Side-chain replacements in a minibinder against a fungal phosphatase

The target is a protein-serine/threonine phosphatase from Batrachochytrium dendrobatidis.

Target sequence: MHRVRDLHDGRKVVLTERVHEFLDWAQKYYEISVCSLGDQPYVDMVVNVLDPSRTVIRGIAYSARNEYMYISQSWSSRRPPKDLLSLFPYCAEREPGLPTIDPIIIDDNVSMWPADQQDNIIVVRENTQSKVWNVSLFPVVQQALSYVHESYFRQLDAWGASEKSQRGAPPTATGCYKEYLRRELSFKIASAPTGIVSDGPTGSVVAMPEAIATVSS

Starting binder sequence: MIALFLFPVRNRLPVPDFPLDDNVFVRISIYPYGFGDGDVYRVFVYVFDDDDDDRRRRRIRFYRAHRDDDGFTIDFYVFFDGDLTFYRRRFRR

Modelled complex:
């Protein structure tokens, strides 16, 4: 990590040097919003460091604590859950003849999300012993996001061109991500050494730079 | 940790932010799906309240976009402080 930024309340944020390159790439293909369990001033300060021109993170930048501001912290160790629908209620809306709206979520903790939303998540984990993020991990995330974007719009175009009486469910970003994972697993099995077979169909673990999440008092 | 939400999009139409009130503005992102005659759009509508002492952001509950001969009409609701307020905004090409 070669950039450390001081927040005005004394907290520190550590940025990798490639996080801006990733965000600049991603905003061309994805509408970006952010959420944190930190307080709203923390989220706002981090966004100002990540996107000072306010042109890349075009969506909301939201603290999940805003849902639970009256919860007594002296009585409860429970953090408020993350919830896609409280942040983006239009993801629950269904209009006839329109595709559903769902995101890919990049987060390091699946268990903080409702079970029926965990399929939306690309799980990004830090190296547990070093807390160092390798900048080479951005190509892995970008590869998955590129596949999802291309596959989603290819399937969406086919879905939209089909006759309404013969349409199935519209494609979803999550469905395209599951295709990606299946494709990667099939490729690994076809390339595996004789006698060893990988059989773990789990979400890929892809590191986001820890610079967004690290706070030291 | 900060979670990222990444909604796949393409072909964003240029729509400038506009004010609703002092320190309150709306951002609308319009993305055509490209079906047939081009009447279907993905629309994101966000309402922002830029205030150091007010850390809540207003939320949108419902929205629709309508293409007409010379632009777009966006109908949306803003939920704020227990009230749901309807807005209609027209954008011309």
């Amino acid at each position: 990590m070669h950039r450390v930024r001081d927040l005005h309340d004394g907290r520190k944020v550590v940025l990798t040097e490639r996080v801006h390159e990733f965000l600049d790439w991603a905003q061309k293909y994805y509408e970006i919003s952010v959420c944190s369990l930190g307080d709203q001033p923390y989220v706002d300060m981090v966004v100002n460091v990540l996107d000072p021109s306010r042109t890349v993170i075009r969506g909301i930048a939201y603290s999940a604590r805003n849902e639970y501001m009256y919860i007594s912290q002296s009585w409860s160790s429970r953090r408020p859950p993350k919830d896609l629908l409280s942040l983006f209620p239009y993801c629950a809306e269904r209009e006839p003849g329109l595709p559903t709206i769902d995101p890919i979520i990049i987060d390091d903790n699946v268990s903080m999300w409702p079970a029926d939303q965990q399929d939306n998540i690309i799980v990004v984990r830090e190296n547990t012993q070093s807390k160092v993020w390798n900048v080479s991990l951005f190509p892995v995330v970008q590869q998955a996001l590129s596949y999802v974007h291309e596959s989603y719009f290819r399937q969406l175009d086919a879905w939209g061109a089909s006759e309404k009486s013969q349409r199935g469910a519209p494609p979803t970003a999550t469905g395209c991500y599951k295709e990606y994972l299946r494709r990667e697993l099939s490729f690994k099995i076809a390339s595996a050494p004789t006698g060893i077979v990988s059989d773990g169909p789990t979400g890929s673990v892809v590191a986001m730079p820890e610079a967004i999440a690290t706070v030291s008092s | 940790m900060i979670a990222l939400f990444l909604f796949p999009v393409r072909n964003r139409l240029p729509v400038p932010d506009f004010p609703l009130d002092d320190n309150v503005f709306v951002r609308i992102s319009i993305y055509p799906y490209g079906f047939g005659d081009g009447d279907v759009y993905r629309v994101f509508v966000y309402v922002f309240d830029d205030d150091d002492d007010d850390r809540r952001r207003r939320r949108i509950r419902f929205y629709r976009a309508h293409r007409d001969d010379d632009g777009f009409t966006i109908d949306f609701y803003v939920f704020f402080d227990g009230d749901l307020t309807f807005y209609r905004r027209r954008f011309r090409r």

All structures and binding changes described here are computed predictions, not measurements.

The first variant puts isoleucine in place of the binder's Phe5, a first-strand residue that pairs backbones with target Ser33 and touches Val34, Cys35, Leu84, Leu87, Phe88, Pro103, Ile105 and Trp113. We'd expect this variant to bind more strongly than the starting design. Ile5 keeps the pairing and still meets Leu84, Phe88, Pro103 and Trp113. Although it reaches less of the pocket, its branched shape may suit a strand better. This variant becomes the parent sequence.

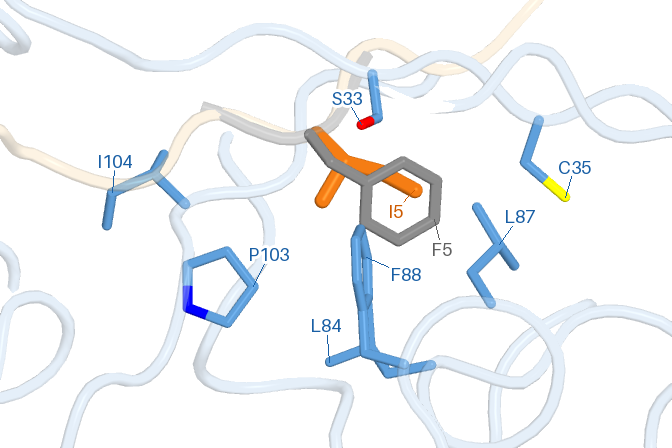
Isoleucine (orange) in place of binder Phe5 (gray), with target residues in blue, including Ser33, Leu84, Phe88 and Pro103. The close-ups each come from a single predicted structure, whose polar contacts are dashed; a bond that most other predictions lack is treated as absent in the text.

Next comes isoleucine in place of binder Phe7, which pairs with the backbone of target Glu31 and rests against Phe88, Ile101, Asp102 and Pro103. The prediction is a far worse binder than the parent sequence. Ile7 keeps the pairing but no longer reaches Ile101 or Asp102, suggesting that this site needs the ring's length and breadth.

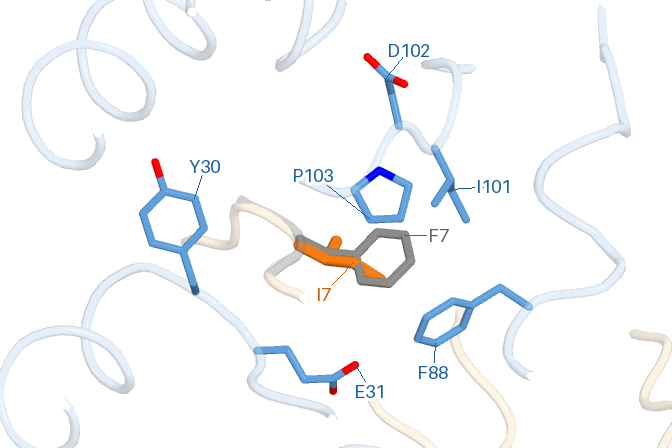
Isoleucine in place of binder Phe7, near target Glu31, Phe88, Ile101, Asp102 and Pro103.

Another variant has tryptophan in place of binder Ala3, which pairs with target Cys35 and touches Asp107 and Trp113. Binding is predicted to worsen. Trp3 adds contacts with target Ser36, Leu37, Ala64 and Lys82, but the binder's Met1, Ile2 and Ile5 give up some of theirs. The bulky ring may crowd the start of the strand.

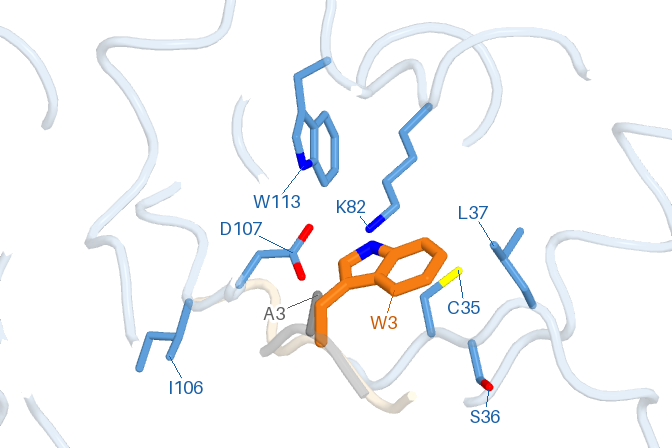
Tryptophan in place of binder Ala3, near target Cys35, Ser36, Leu37, Lys82 and Trp113.

Phenylalanine in place of binder Val15 changes a loop residue with no lasting hold on the target. In the model, this seems to help binding. Phe15 also stays clear of the target, and the small shifts elsewhere don't explain the gain, which may arise within the binder's own fold. Phe15 joins Ile5 in the parent sequence.

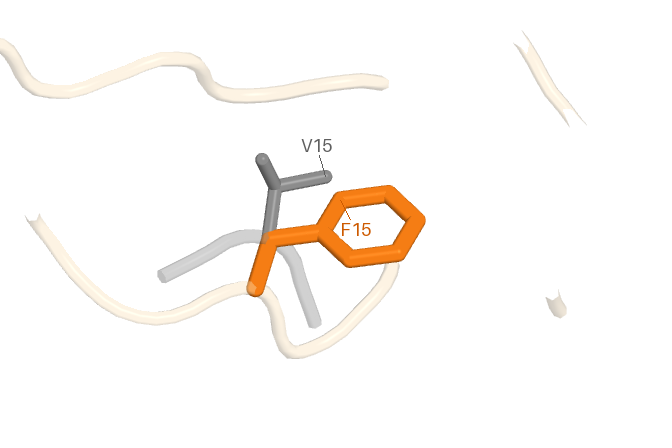
Phenylalanine in place of binder Val15, with no target residue close enough to draw.

Glutamine in place of binder Tyr33 removes a loop ring that lies against target Leu98 and Leu156. Here we'd expect binding on par with the parent sequence. Gln33 touches target Phe153 instead, and binder Phe35 loses Leu156 and Trp159, so these hydrophobic contacts appear dispensable or compensated. Tyr33 stays.

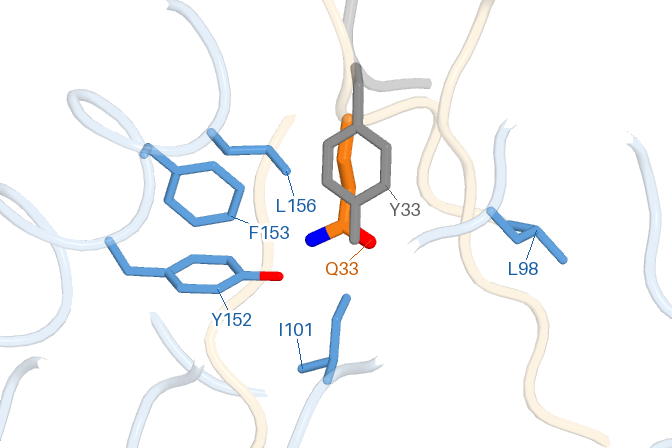
Glutamine in place of binder Tyr33, near target Leu98, Phe153 and Leu156.

Phenylalanine in place of binder Gly38 adds a side chain at a loop position that has no regular contact with the target. The model points to a better binder. Phe38 makes no steady contact itself, but nearby binder residues Val40 and Tyr41 now meet target Leu98 and Pro96, respectively. Replacing a flexible glycine may settle the loop and position the following strand. Phe38 is carried into the parent sequence.

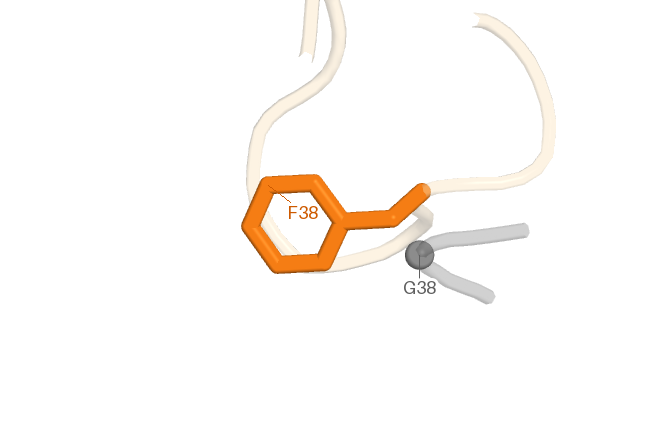
Phenylalanine in place of binder Gly38, with no target residue near enough to show.

Aspartate in place of binder Tyr63 alters the fifth strand, where the tyrosine touches target Pro89 and Cys91 and forms backbone hydrogen bonds with Tyr90 and Ala92. Predicted binding worsens sharply. Asp63 only grazes Tyr90, and binder Tyr41 loses its hold as well. A short, charged side chain with little preference for strands probably cannot support this pairing.

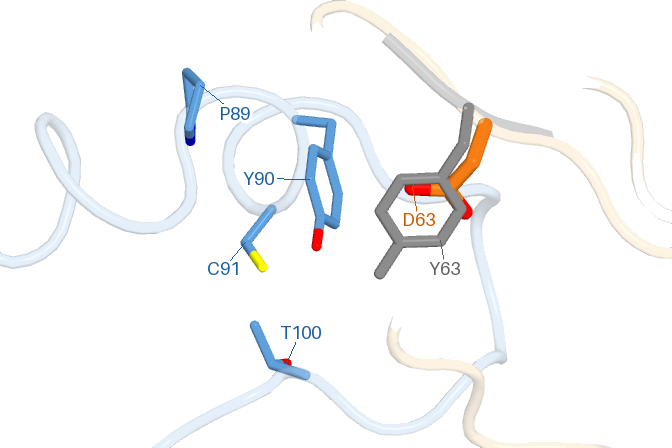
Aspartate in place of binder Tyr63, near target Pro89, Tyr90 and Cys91.

Further along that strand, glutamine in place of binder Arg67 removes a charge that has no persistent target partner. The replacement seems to hurt predicted binding. Gln67 finds no partner either, and binder Tyr41 and Ile60 lose contacts. A longer-range attraction between the arginine and target Glu95 is possible, but the contacts leave the cause open.

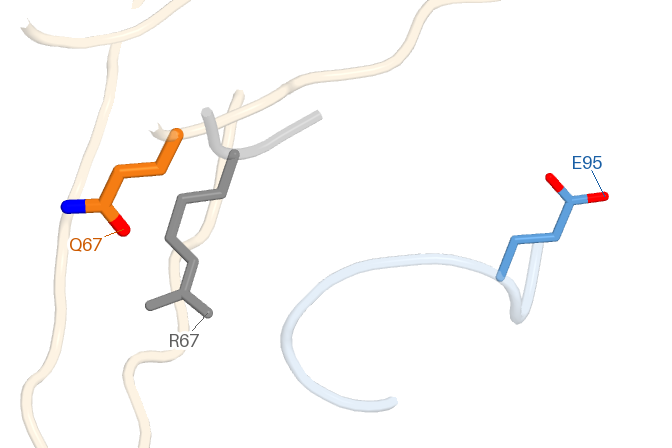
Glutamine in place of binder Arg67, near target Glu95.

Tyrosine in place of binder Phe44 adds a hydroxyl to a fourth-strand ring that sits against target Glu31. We'd expect this variant to bind far more weakly than the parent sequence. Tyr44 gains a hydrogen bond to Glu31 and touches Gly59, Ile60 and Phe88, while binder Val9 loses Glu31. Making room for the hydroxyl may displace the binder, at a cost the new bond does not repay.

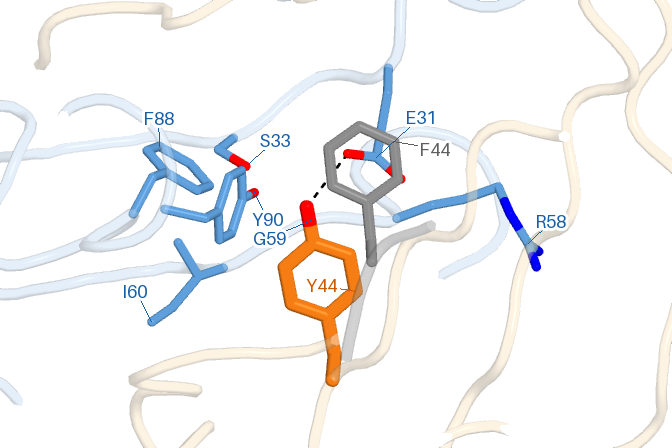
Tyrosine in place of binder Phe44, with the old binder overlaid on the new pose, near target Glu31, Gly59, Ile60 and Phe88.

Leucine in place of binder Tyr41 changes a fourth-strand residue that leans on target Pro96 and shares a backbone hydrogen bond with Leu98. This is predicted to be a much worse binder. Leu41 retains neither interaction, which suggests that the ring's contact with the proline helps hold the backbones together.

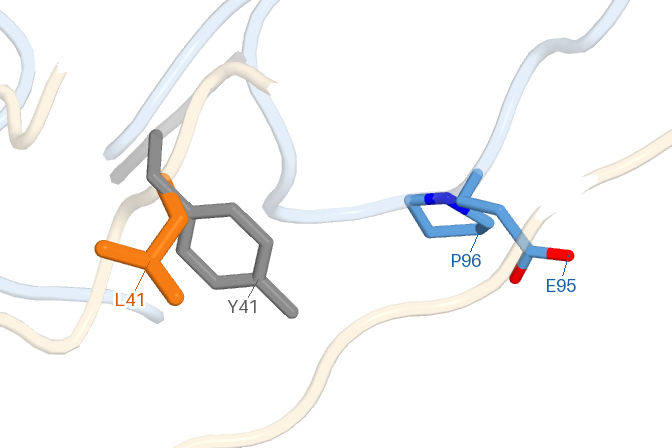
Leucine in place of binder Tyr41, near target Glu95 and Pro96.

Valine in place of binder Tyr41 offers a smaller side chain at the same site beside target Pro96 and Leu98. Binding is predicted to worsen, though less than with leucine. Val41 just brushes target Glu93 and loses both of the tyrosine's interactions. Valine's preference for strands may soften the loss, but neither aliphatic residue substitutes for the ring.

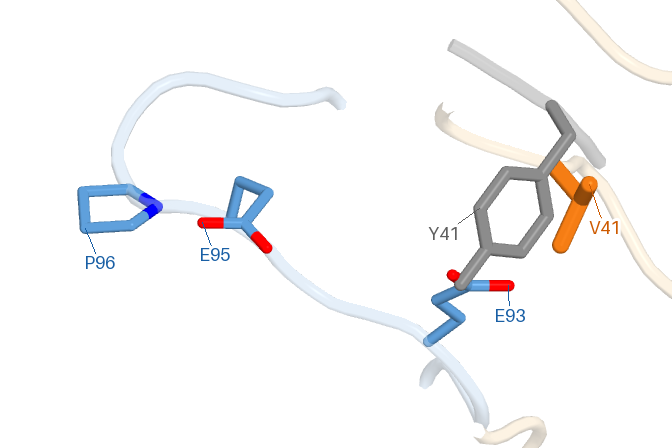
Valine in place of binder Tyr41, near target Glu93, Glu95 and Pro96.

Valine in place of binder Phe62 shortens a fifth-strand side chain that lies against target Tyr90 and Ala92. In the prediction, this seems to hurt binding badly. Val62 hardly reaches Tyr90 and leaves Ala92 altogether. As at position 63, a large ring probably helps seat this strand on the target.

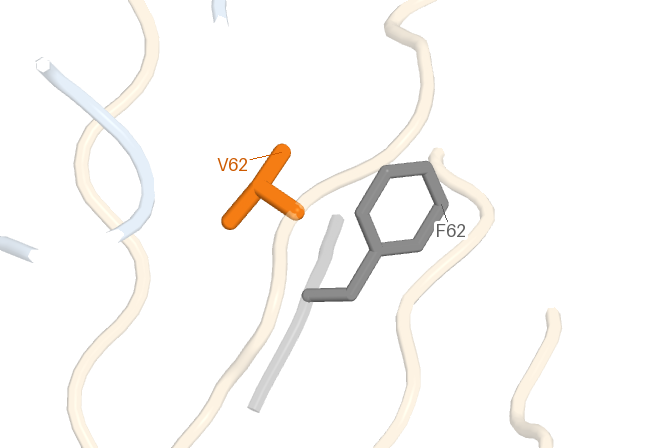
Valine in place of binder Phe62, with the old binder overlaid on the new pose and no target residue close enough to draw.

Methionine in place of binder Val9 lengthens a loop residue that touches target Tyr30 and Glu31 and hydrogen-bonds through its backbone to Tyr29 and His149. We'd expect weaker binding than with the parent sequence. Met9 keeps those interactions and extends to Lys28, while binder Ser29 and Asp54 lose hydrogen bonds to the target. The extra length may unsettle the wider fit.

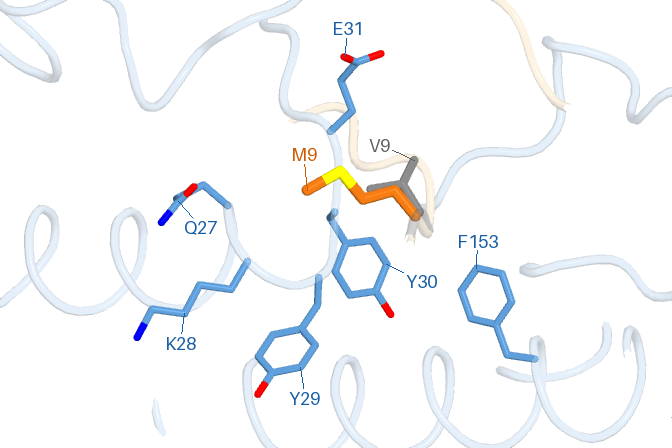
Methionine in place of binder Val9, near target Lys28, Tyr29, Tyr30 and Glu31.

Tyrosine in place of binder Leu4 enlarges a first-strand residue that touches target Leu23 and Ile106 and pairs with the latter's backbone. The modelled result is a worse binder. Tyr4 preserves all this and adds target Val34, but binder Met1 loses its hydrogen bond to Lys82. A rigid ring with a polar tip is probably an awkward fit among these aliphatic side chains.

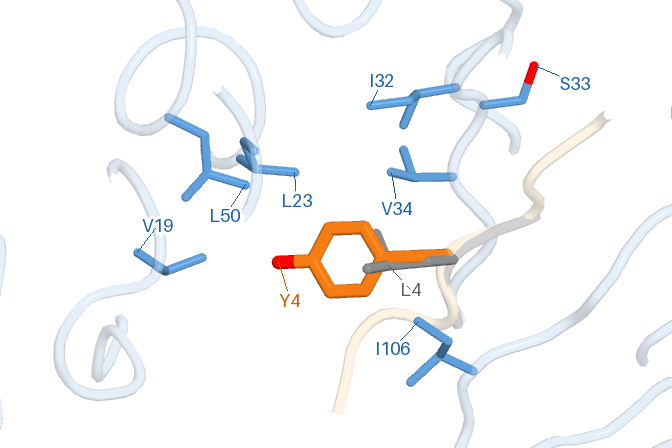
Tyrosine in place of binder Leu4, near target Leu23, Val34 and Ile106.

Glutamine in place of binder Phe48 removes a fourth-strand ring that covers target Gly59. Predicted binding worsens. Gln48 makes only glancing contact with Arg54, Arg58 and Gly59. Glycine leaves the target's backbone exposed, and a flat ring likely covers it better than a flexible polar chain.

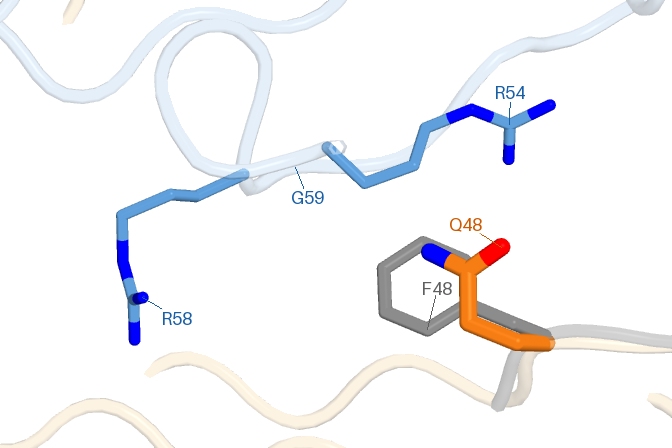
Glutamine in place of binder Phe48, near target Arg54, Arg58 and Gly59.

Phenylalanine in place of binder Val9 returns to the position beside target Tyr30 and Glu31. This seems to hurt binding in the model. Like methionine, Phe9 keeps the backbone hydrogen bonds and reaches Lys28, while binder Pro8 trades target Ala173 for Phe153. Both larger residues add local contact and fare worse, suggesting that compact valine fits this spot better.

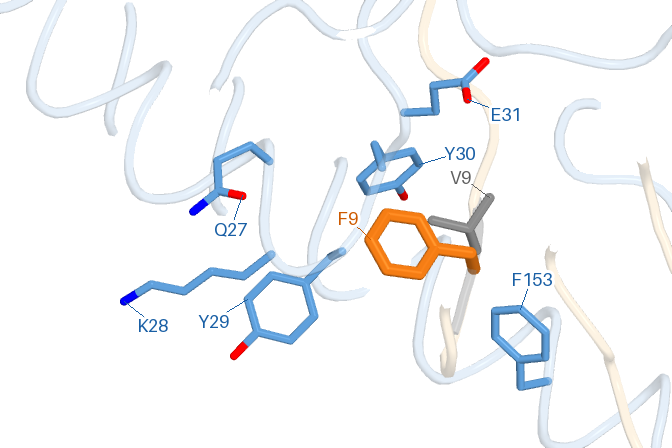
Phenylalanine in place of binder Val9, near target Lys28, Tyr29, Tyr30 and Glu31.

The best design overall has isoleucine in place of Phe5, phenylalanine in place of Val15 and phenylalanine in place of Gly38. It is predicted to bind far better than the starting design, and its interface is modelled with confidence.

Final binder sequence: MIALILFPVRNRLPFPDFPLDDNVFVRISIYPYGFGDFDVYRVFVYVFDDDDDDRRRRRIRFYRAHRDDDGFTIDFYVFFDGDLTFYRRRFRR

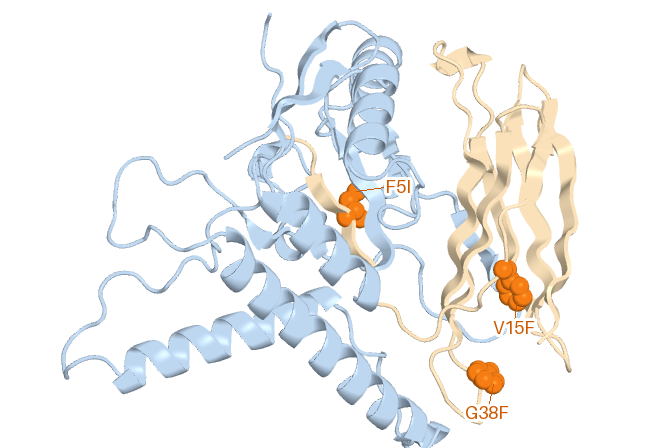
The final complex, with the target in pale blue, the binder in pale orange and the side chains that differ from the start as orange spheres.

Against this target, the predictions favor a binder whose first strand pairs with target Glu31, Ser33, Cys35, Ile104 and Ile106. Along that stretch of the binder, they favor small alanine at position 3, aliphatic leucine and isoleucine at 4 and 5, a phenylalanine ring at 7 and compact valine at 9. Enlarging residue 3, 4 or 9 adds contacts yet weakens predicted binding.

The predictions also favor aromatic residues on the binder's other strands: Tyr41 against target Pro96, Phe44 beside Glu31, Phe48 over Gly59, and Phe62 and Tyr63 along Pro89 to Ala92. They argue against shrinking the rings at 41, 48, 62 and 63, adding a hydroxyl at 44, or swapping Arg67 for glutamine. Binder position 33 tolerates a polar residue, and phenylalanines at loop positions 15 and 38 improve predicted binding without steadily touching the target.